A nanobody against a Paenibacillus DUF2508 family protein

The target was a DUF2508 family protein from Paenibacillus, possibly a single domain of it.

Target sequence: MMTIWYSKKLRNQLRKERIRSELHAEIIEGVRLAHADWLRAQRMFEEAVGKDQVDYAIFLLEAAELNYQIQLKRAKQANVHRPDYDNDGEESGGAEGAATGEVL

The binder was a nanobody, numbered sequentially along its chain rather than by an antibody scheme.

Starting sequence: QVQLVESGGGSVQAGGSLRLSCVASGDTLSILAMGWFRQAPGKEREGVAALIDVIVETYYADSVKGRFTVSLDNAKNTVYLQMNSLKPEDTALYYCAASERVPRGPLRPSSYDYWGQGTQVTVSA

Computed backbone of the complex, before any changes:
Amino acid sequence: MMTIWYSKKLRNQLRKERIRSELHAEIIEGVRLAHADWLRAQRMFEEAVGKDQVDYAIFLLEAAELNYQIQLKRAKQANVHRPDYDNDGEESGGAEGAATGEVL
Amino acid sequence: QVQLVESGGGSVQAGGSLRLSCVASGDTLSILAMGWFRQAPGKEREGVAALIDVIVETYYADSVKGRFTVSLDNAKNTVYLQMNSLKPEDTALYYCAASERVPRGPLRPSSYDYWGQGTQVTVSA
Repeated sequence: MMTIWYSKKLRNQLRKERIRSELHAEIIEGVRLAHADWLRAQRMFEEAVGKDQVDYAIFLLEAAELNYQIQLKRAKQANVHRPDYDNDGEESGGAEGAATGEVL
Repeated sequence: QVQLVESGGGSVQAGGSLRLSCVASGDTLSILAMGWFRQAPGKEREGVAALIDVIVETYYADSVKGRFTVSLDNAKNTVYLQMNSLKPEDTALYYCAASERVPRGPLRPSSYDYWGQGTQVTVSA
């Protein structure tokens, strides 16, 4: 027989775990979006032609890099770590533990 | 404000394994990347392995892929380098490094702000 106290304690624990999971998911998504924006800004910079396009691409790249670092720090402060990411945030054949290449 | 202390170096025969550890202390929440570098006598310091914290995205030099694994224990503020199938050419002084930024070149020494004193790895034939 499950007591009312036992059931309430379990329900409260499950609610706390769900709220934490939802916060972690939001933080993970923020990191993923910032990472994708950073990669896009790098490609825009690589493809930029002419002074105006290059100047614009530089600002976008610097802003995207700063935002990516902000989102990474937010995740670190919330103790959110790799098991939730599974290394699927990069394209260069990111097999487990064998990522390659430099990032601009 | 960040201190890095390496350990786990030593002598081993070719084909053997070693696990290096690097304990970070101080303002560790500001660290976004950590890496392992090595310097053999008469050579320039070269990147071996690195990771971006949080996402745990890893990078390896071609010469160590498949043999070395970098990993992070956030609870201990410790990064590890598991070195398997060691070769005499892996002989070097191994350094831990950390950055407060996302490095544009994760294996480039110039991307890192903080450095340990190094731990010697010697691989005999």

The site was largely helical, combining the target's nonpolar Trp38, Tyr68, Leu72 and Ala75 with its charged Glu65 and Lys76, beside a loop carrying Val80, His81 and Arg82. All structures and changes in binding described here were computed, not measured. Each variant was made from the current lead, initially the starting design, and compared with it.

Variant 1. L29Y/L32F/V56I/P106I altered all three binding loops, CDR1 to CDR3. Leu29 had rested on target Lys76, Leu32 on target Gln69, Leu72 and Lys73, and Val56 on target Arg82; Pro106 had no steady partner. These changes were predicted to strongly disfavor binding. No reliable pose emerged, though the new aromatic rings may have crowded the helix.

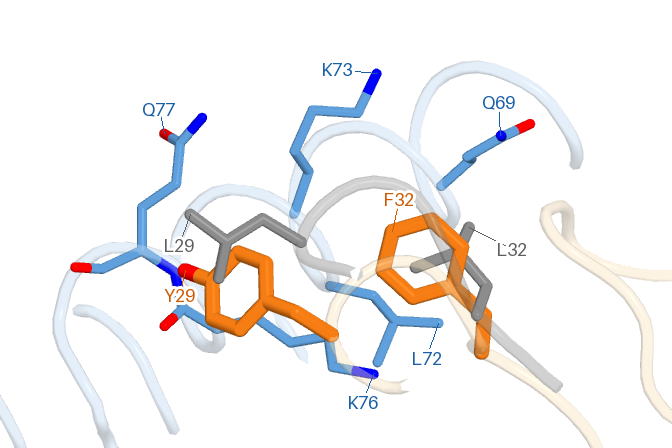
L32F and L29Y near target Gln69, Leu72, Lys73 and Lys76, with old side chains gray, new ones orange and target residues blue. Here and below, any dashes link polar atoms that lie close in one sampled model; a bond that most other predictions lack is treated as absent in the text.

Variant 2. In V54D/V102H/R108S, Val54 had contacted target Leu72, Ala75 and Lys76, with a backbone bond to Arg82. Val102 had met target Trp38, Tyr68 and Gln69, while Arg108 lacked lasting contacts. Swapped into the current lead, the changes severely impaired predicted binding. The complex could not be modelled with confidence; polar groups probably suited these largely nonpolar patches poorly.

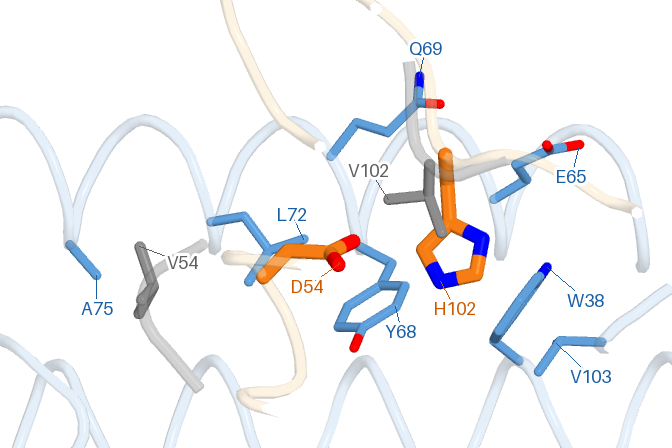
V54D and V102H, overlaid on the earlier pose, with target Trp38, Tyr68, Leu72 and Ala75.

Variant 3. V54L/V56L/Y59F/R104G replaced both CDR2 valines, the noncontacting Tyr59, and Arg104, which had formed a salt bridge with target Glu65. Carrying these, the binder was expected to attach far less firmly. Its placement was uncertain, but glycine could not have kept that charge pair.

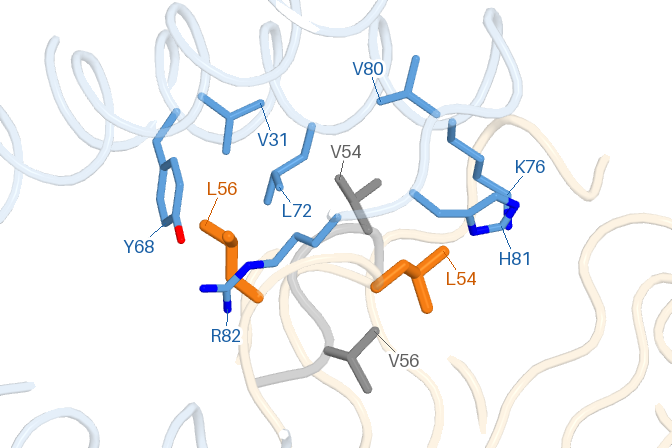
V54L and V56L with target Val31, Leu72, Lys76 and Arg82.

Variant 4. Two changes were made in CDR2: D53T/V54P. Asp53 had formed a salt bridge with target Lys76, and Val54 had lain against Leu72 and Ala75 on the same helix. The predicted outcome was an improvement, and this became the current lead. Thr53 only grazed the target, while Pro54 kept the valine's packing without its backbone bond. The binder shifted, bringing its Ile52 onto target Trp38, Tyr68 and Leu72, which perhaps outweighed the lost salt bridge.

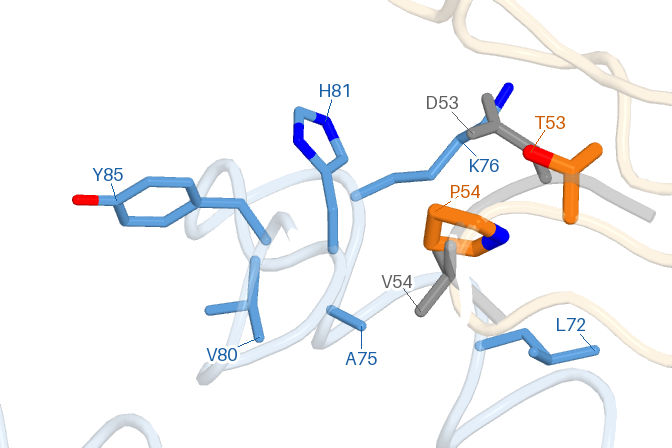
V54P and D53T with target Leu72, Ala75 and Lys76.

Variant 5. I52T/V56F replaced that isoleucine and Val56, whose backbone now hydrogen-bonded to target Arg82. The pair hurt predicted binding. Thr52 hardly reached target Tyr68 and Leu72, and Phe56 settled on target Ser92, probably poor compensation for the lost nonpolar packing.

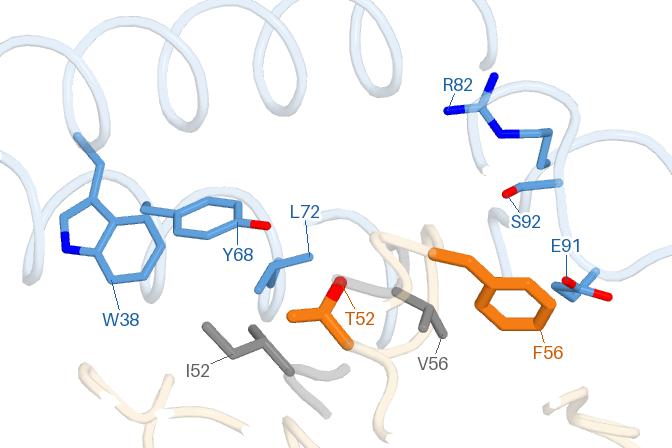
I52T and V56F with target Trp38, Tyr68, Leu72 and Ser92.

Variant 6. In L29I/I31V/E57Y/R104L, Leu29 had brushed target Lys76, to which the Ile31 backbone bonded. Glu57 had touched target His35, and Arg104 target Leu61 and Glu65. The set strongly disfavored binding in the prediction. No dependable pose resulted, though losing the salt bridge again may have contributed.

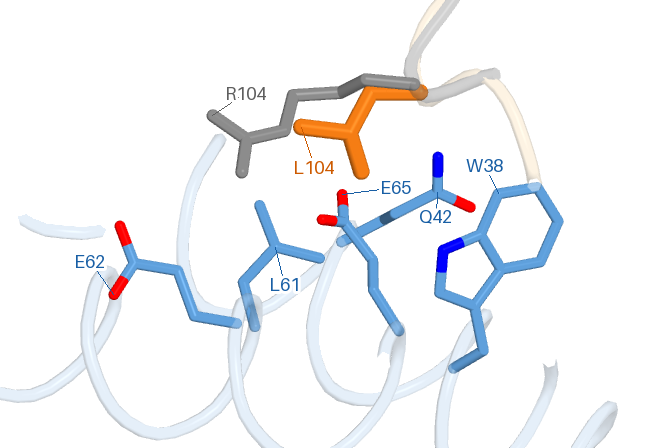
R104L, overlaid on the earlier pose, with target Leu61, Glu62 and Glu65.

Variant 7. L29D/V56F/Y112W replaced Leu29, at the edge of target Lys76; Val56, bonded to target Arg82; and Tyr112, which had no stable contact. Introduced into the current lead, they impaired predicted binding. Asp29 made a backbone bond to target Lys76, and Phe56 met target His81. However, binder Ile52 left target Trp38 and Tyr68, a plausible cost.

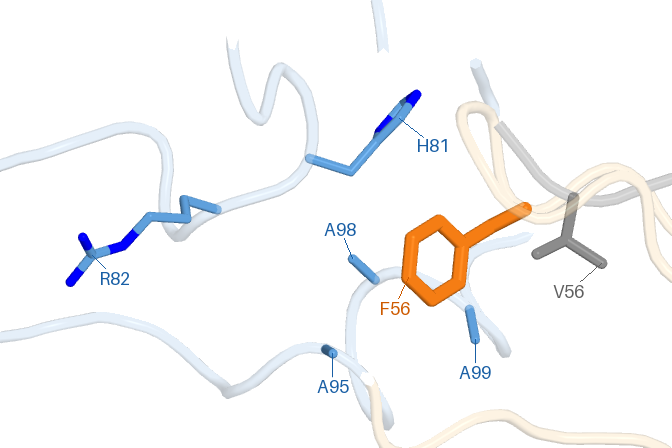
V56F with target His81 and Arg82.

Variant 8. A33Y/I52T/V56F combined the changes of variant 5, at the residues contacting the target's aromatic patch and Arg82, with one at Ala33, which had no regular partner. With these, the binder was predicted to attach more firmly, and it became the current lead. Tyr33 packed against target Tyr68, and Thr52 against target Leu72. Phe56 nestled among target Ile28, Val31, Ala75, Val80, His81 and Arg82, while binder Thr53 hydrogen-bonded to target Lys76. Only A33Y distinguished this from variant 5, so the tyrosine apparently favored a pose that let Phe56 fill this largely hydrophobic pocket.

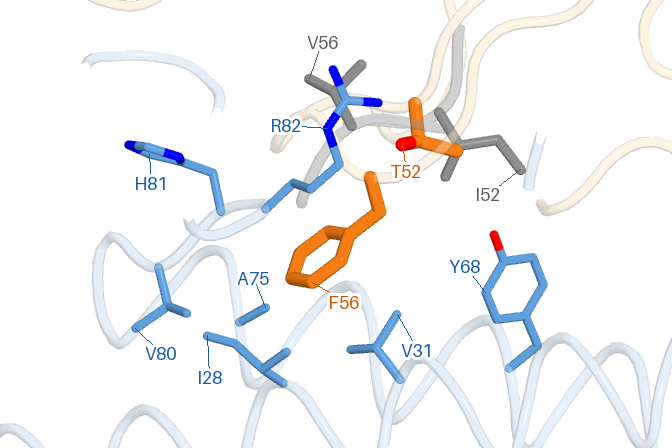
V56F and I52T, with the old binder laid onto the new pose, near target Ile28, Val31, Tyr68 and Val80.

Variant 9. The next changes were P54F/V102T. Pro54 had sat against target Ala75, Lys76 and His81, and Val102 against target Trp38, Glu65, Tyr68 and Gln69. The computed outcome was a steep decline, with no trustworthy pose. Phenylalanine may have been too bulky, or threonine too polar.

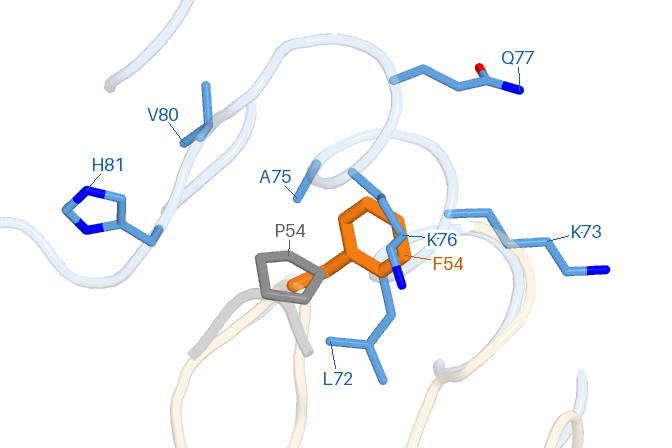
P54F, overlaid on the earlier pose, with target Ala75, Lys76 and His81.

Variant 10. L29I/I31V/P54A/R104N altered two residues beside target Lys76, the proline on target Ala75, and the arginine paired with target Glu65. The combination badly hurt predicted binding. No convincing complex formed, leaving the cause open, although asparagine lacked both the reach and the charge of arginine.

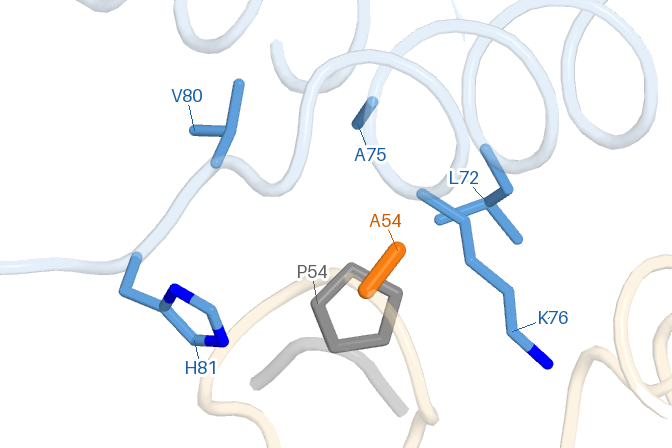
P54A with target Leu72, Ala75 and Lys76.

Variant 11. In I31F/F56M/V102P, Ile31 had bonded to target Lys76, Phe56 had filled the pocket, and Val102 had made a backbone bond to target Gln69. These changes were predicted to disfavor binding. Phe31 kept its bond, but Met56 packed only on target His81. Pro102, having no backbone NH, lost the Gln69 bond. Either loss could have mattered.

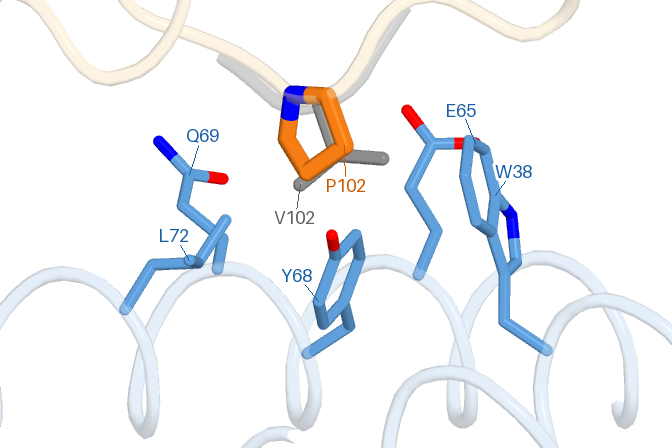
V102P with target Trp38, Tyr68 and Gln69.

Variant 12. T28I/L32Y/Y33W/V102A replaced Thr28, backbone-bonded to target Lys76; Leu32, on target Gln69, Leu72 and Lys73; Tyr33, on target Tyr68; and Val102, against the target's aromatic patch. Placed in the current lead, they greatly impaired predicted binding. Tyr32 and Trp33 retained their partners, but Ile28 moved to the target's C-terminal tail. Ala102 kept only its backbone bond, and binder Phe56 left target Ile28 and Val31, suggesting that both hydrophobic anchors had loosened.

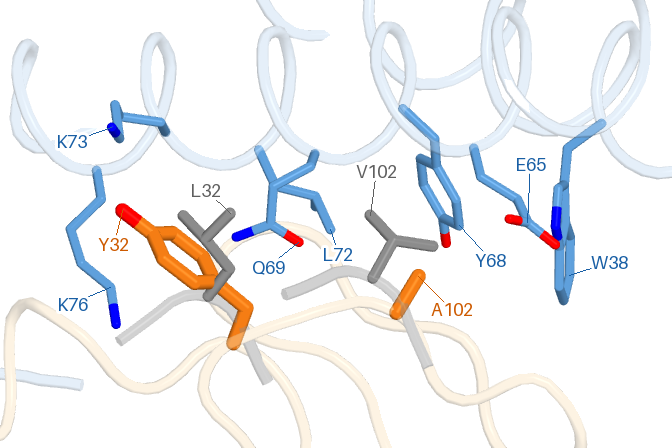
L32Y and V102A with target Trp38, Tyr68, Gln69 and Leu72.

Variant 13. L29N/E100D changed residues that had only skimmed target Lys76 and Gln69, respectively. The binder was expected to attach about as firmly, and the current lead was retained. Asn29 brushed target Lys76 and Asp100 target Lys73, so both positions seemed peripheral.

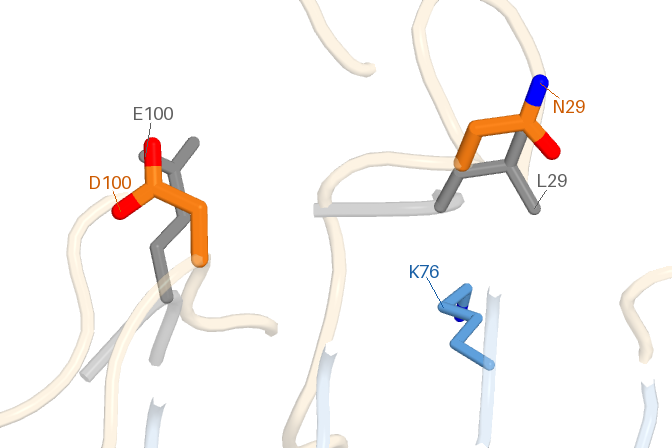
E100D and L29N with target Lys76.

Variant 14. Two neighbors were changed in F56T/E57Y: Phe56 had occupied the pocket, and Glu57 had touched target His35. The predicted result was a large decline. Tyr57 still met His35, but Thr56 merely grazed target Arg82, probably being too small and polar to replace the ring.

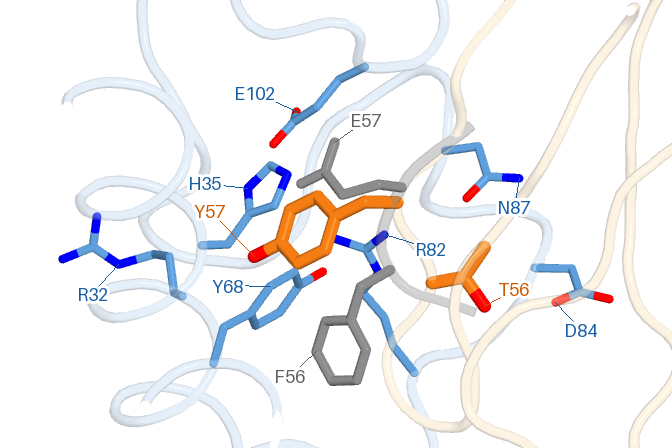
F56T and E57Y with target His35 and Arg82.

Variant 15. In L29D/P103V/G105R/Y112W, Leu29 had lightly touched target Lys76 and Pro103 target Trp38, while Gly105 and Tyr112 had no consistent contacts. The changes helped predicted binding, giving a new current lead. The new residues were just as peripheral, but binder Arg104 gained packing on target Trp38 as binder Tyr33 left target Tyr68. The contacts did not clearly explain the gain.

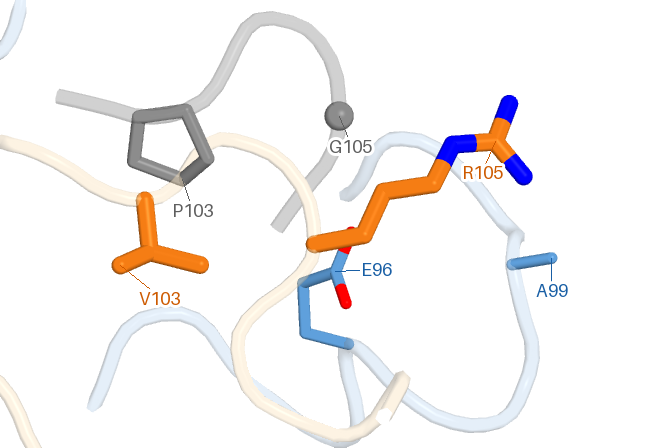
G105R and P103V with target Glu96 and Ala99.

Variant 16. In T53R/I55Q/T58V/R105N, Thr53 had hydrogen-bonded to target Lys76, and Ile55 had packed on target Tyr85 with a backbone bond to Arg82. Thr58 and Arg105 had no fixed partners. The set was predicted to strongly disfavor binding. Gln55 kept only the backbone bond, and Arg53 placed positive charge beside target Lys76. Repulsion may explain why binder Thr28 and Ile31 lost their bonds to that lysine.

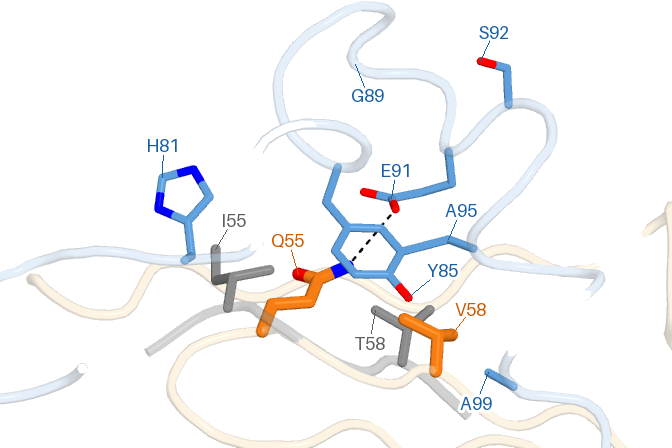
T58V and I55Q with target His81 and Tyr85.

The best design was variant 15, carrying L29D/A33Y/I52T/D53T/V54P/V56F/P103V/G105R/Y112W. It had a confidently modelled interface and far better predicted binding than the starting design.

Final sequence: QVQLVESGGGSVQAGGSLRLSCVASGDTDSILYMGWFRQAPGKEREGVAALTTPIFETYYADSVKGRFTVSLDNAKNTVYLQMNSLKPEDTALYYCAASERVVRRPLRPSSWDYWGQGTQVTVSA

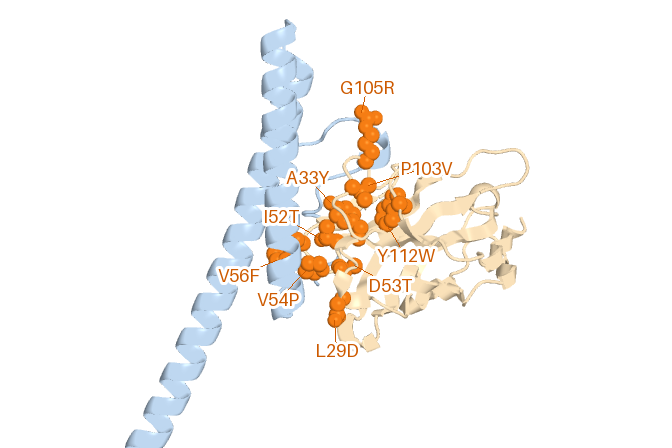
The final complex, with the target pale blue, the binder pale orange and side chains differing from the start as orange spheres.

Overall, the predictions favored two hydrophobic anchors on the binder: Phe56 in the pocket around target Ile28, Val31 and Val80, and Val102 against target Trp38 and Tyr68. Phe56 paid off only once Tyr33 accompanied it and Thr52. Between the anchors, Leu32, Thr52 and a compact Pro54 covered target Leu72. Polar contacts completed the interface: binder Arg104 paired with target Glu65, the Ile55 and Phe56 backbones bonded to target Arg82, and Thr53 joined the Thr28 and Ile31 backbones in holding target Lys76.

The predictions argued against positive charge at binder position 53, losing it at 104, smaller or more polar residues at the anchors, and bulk at 32 or 54. Because changes always came in groups, these cautions remained inferences about the individual positions.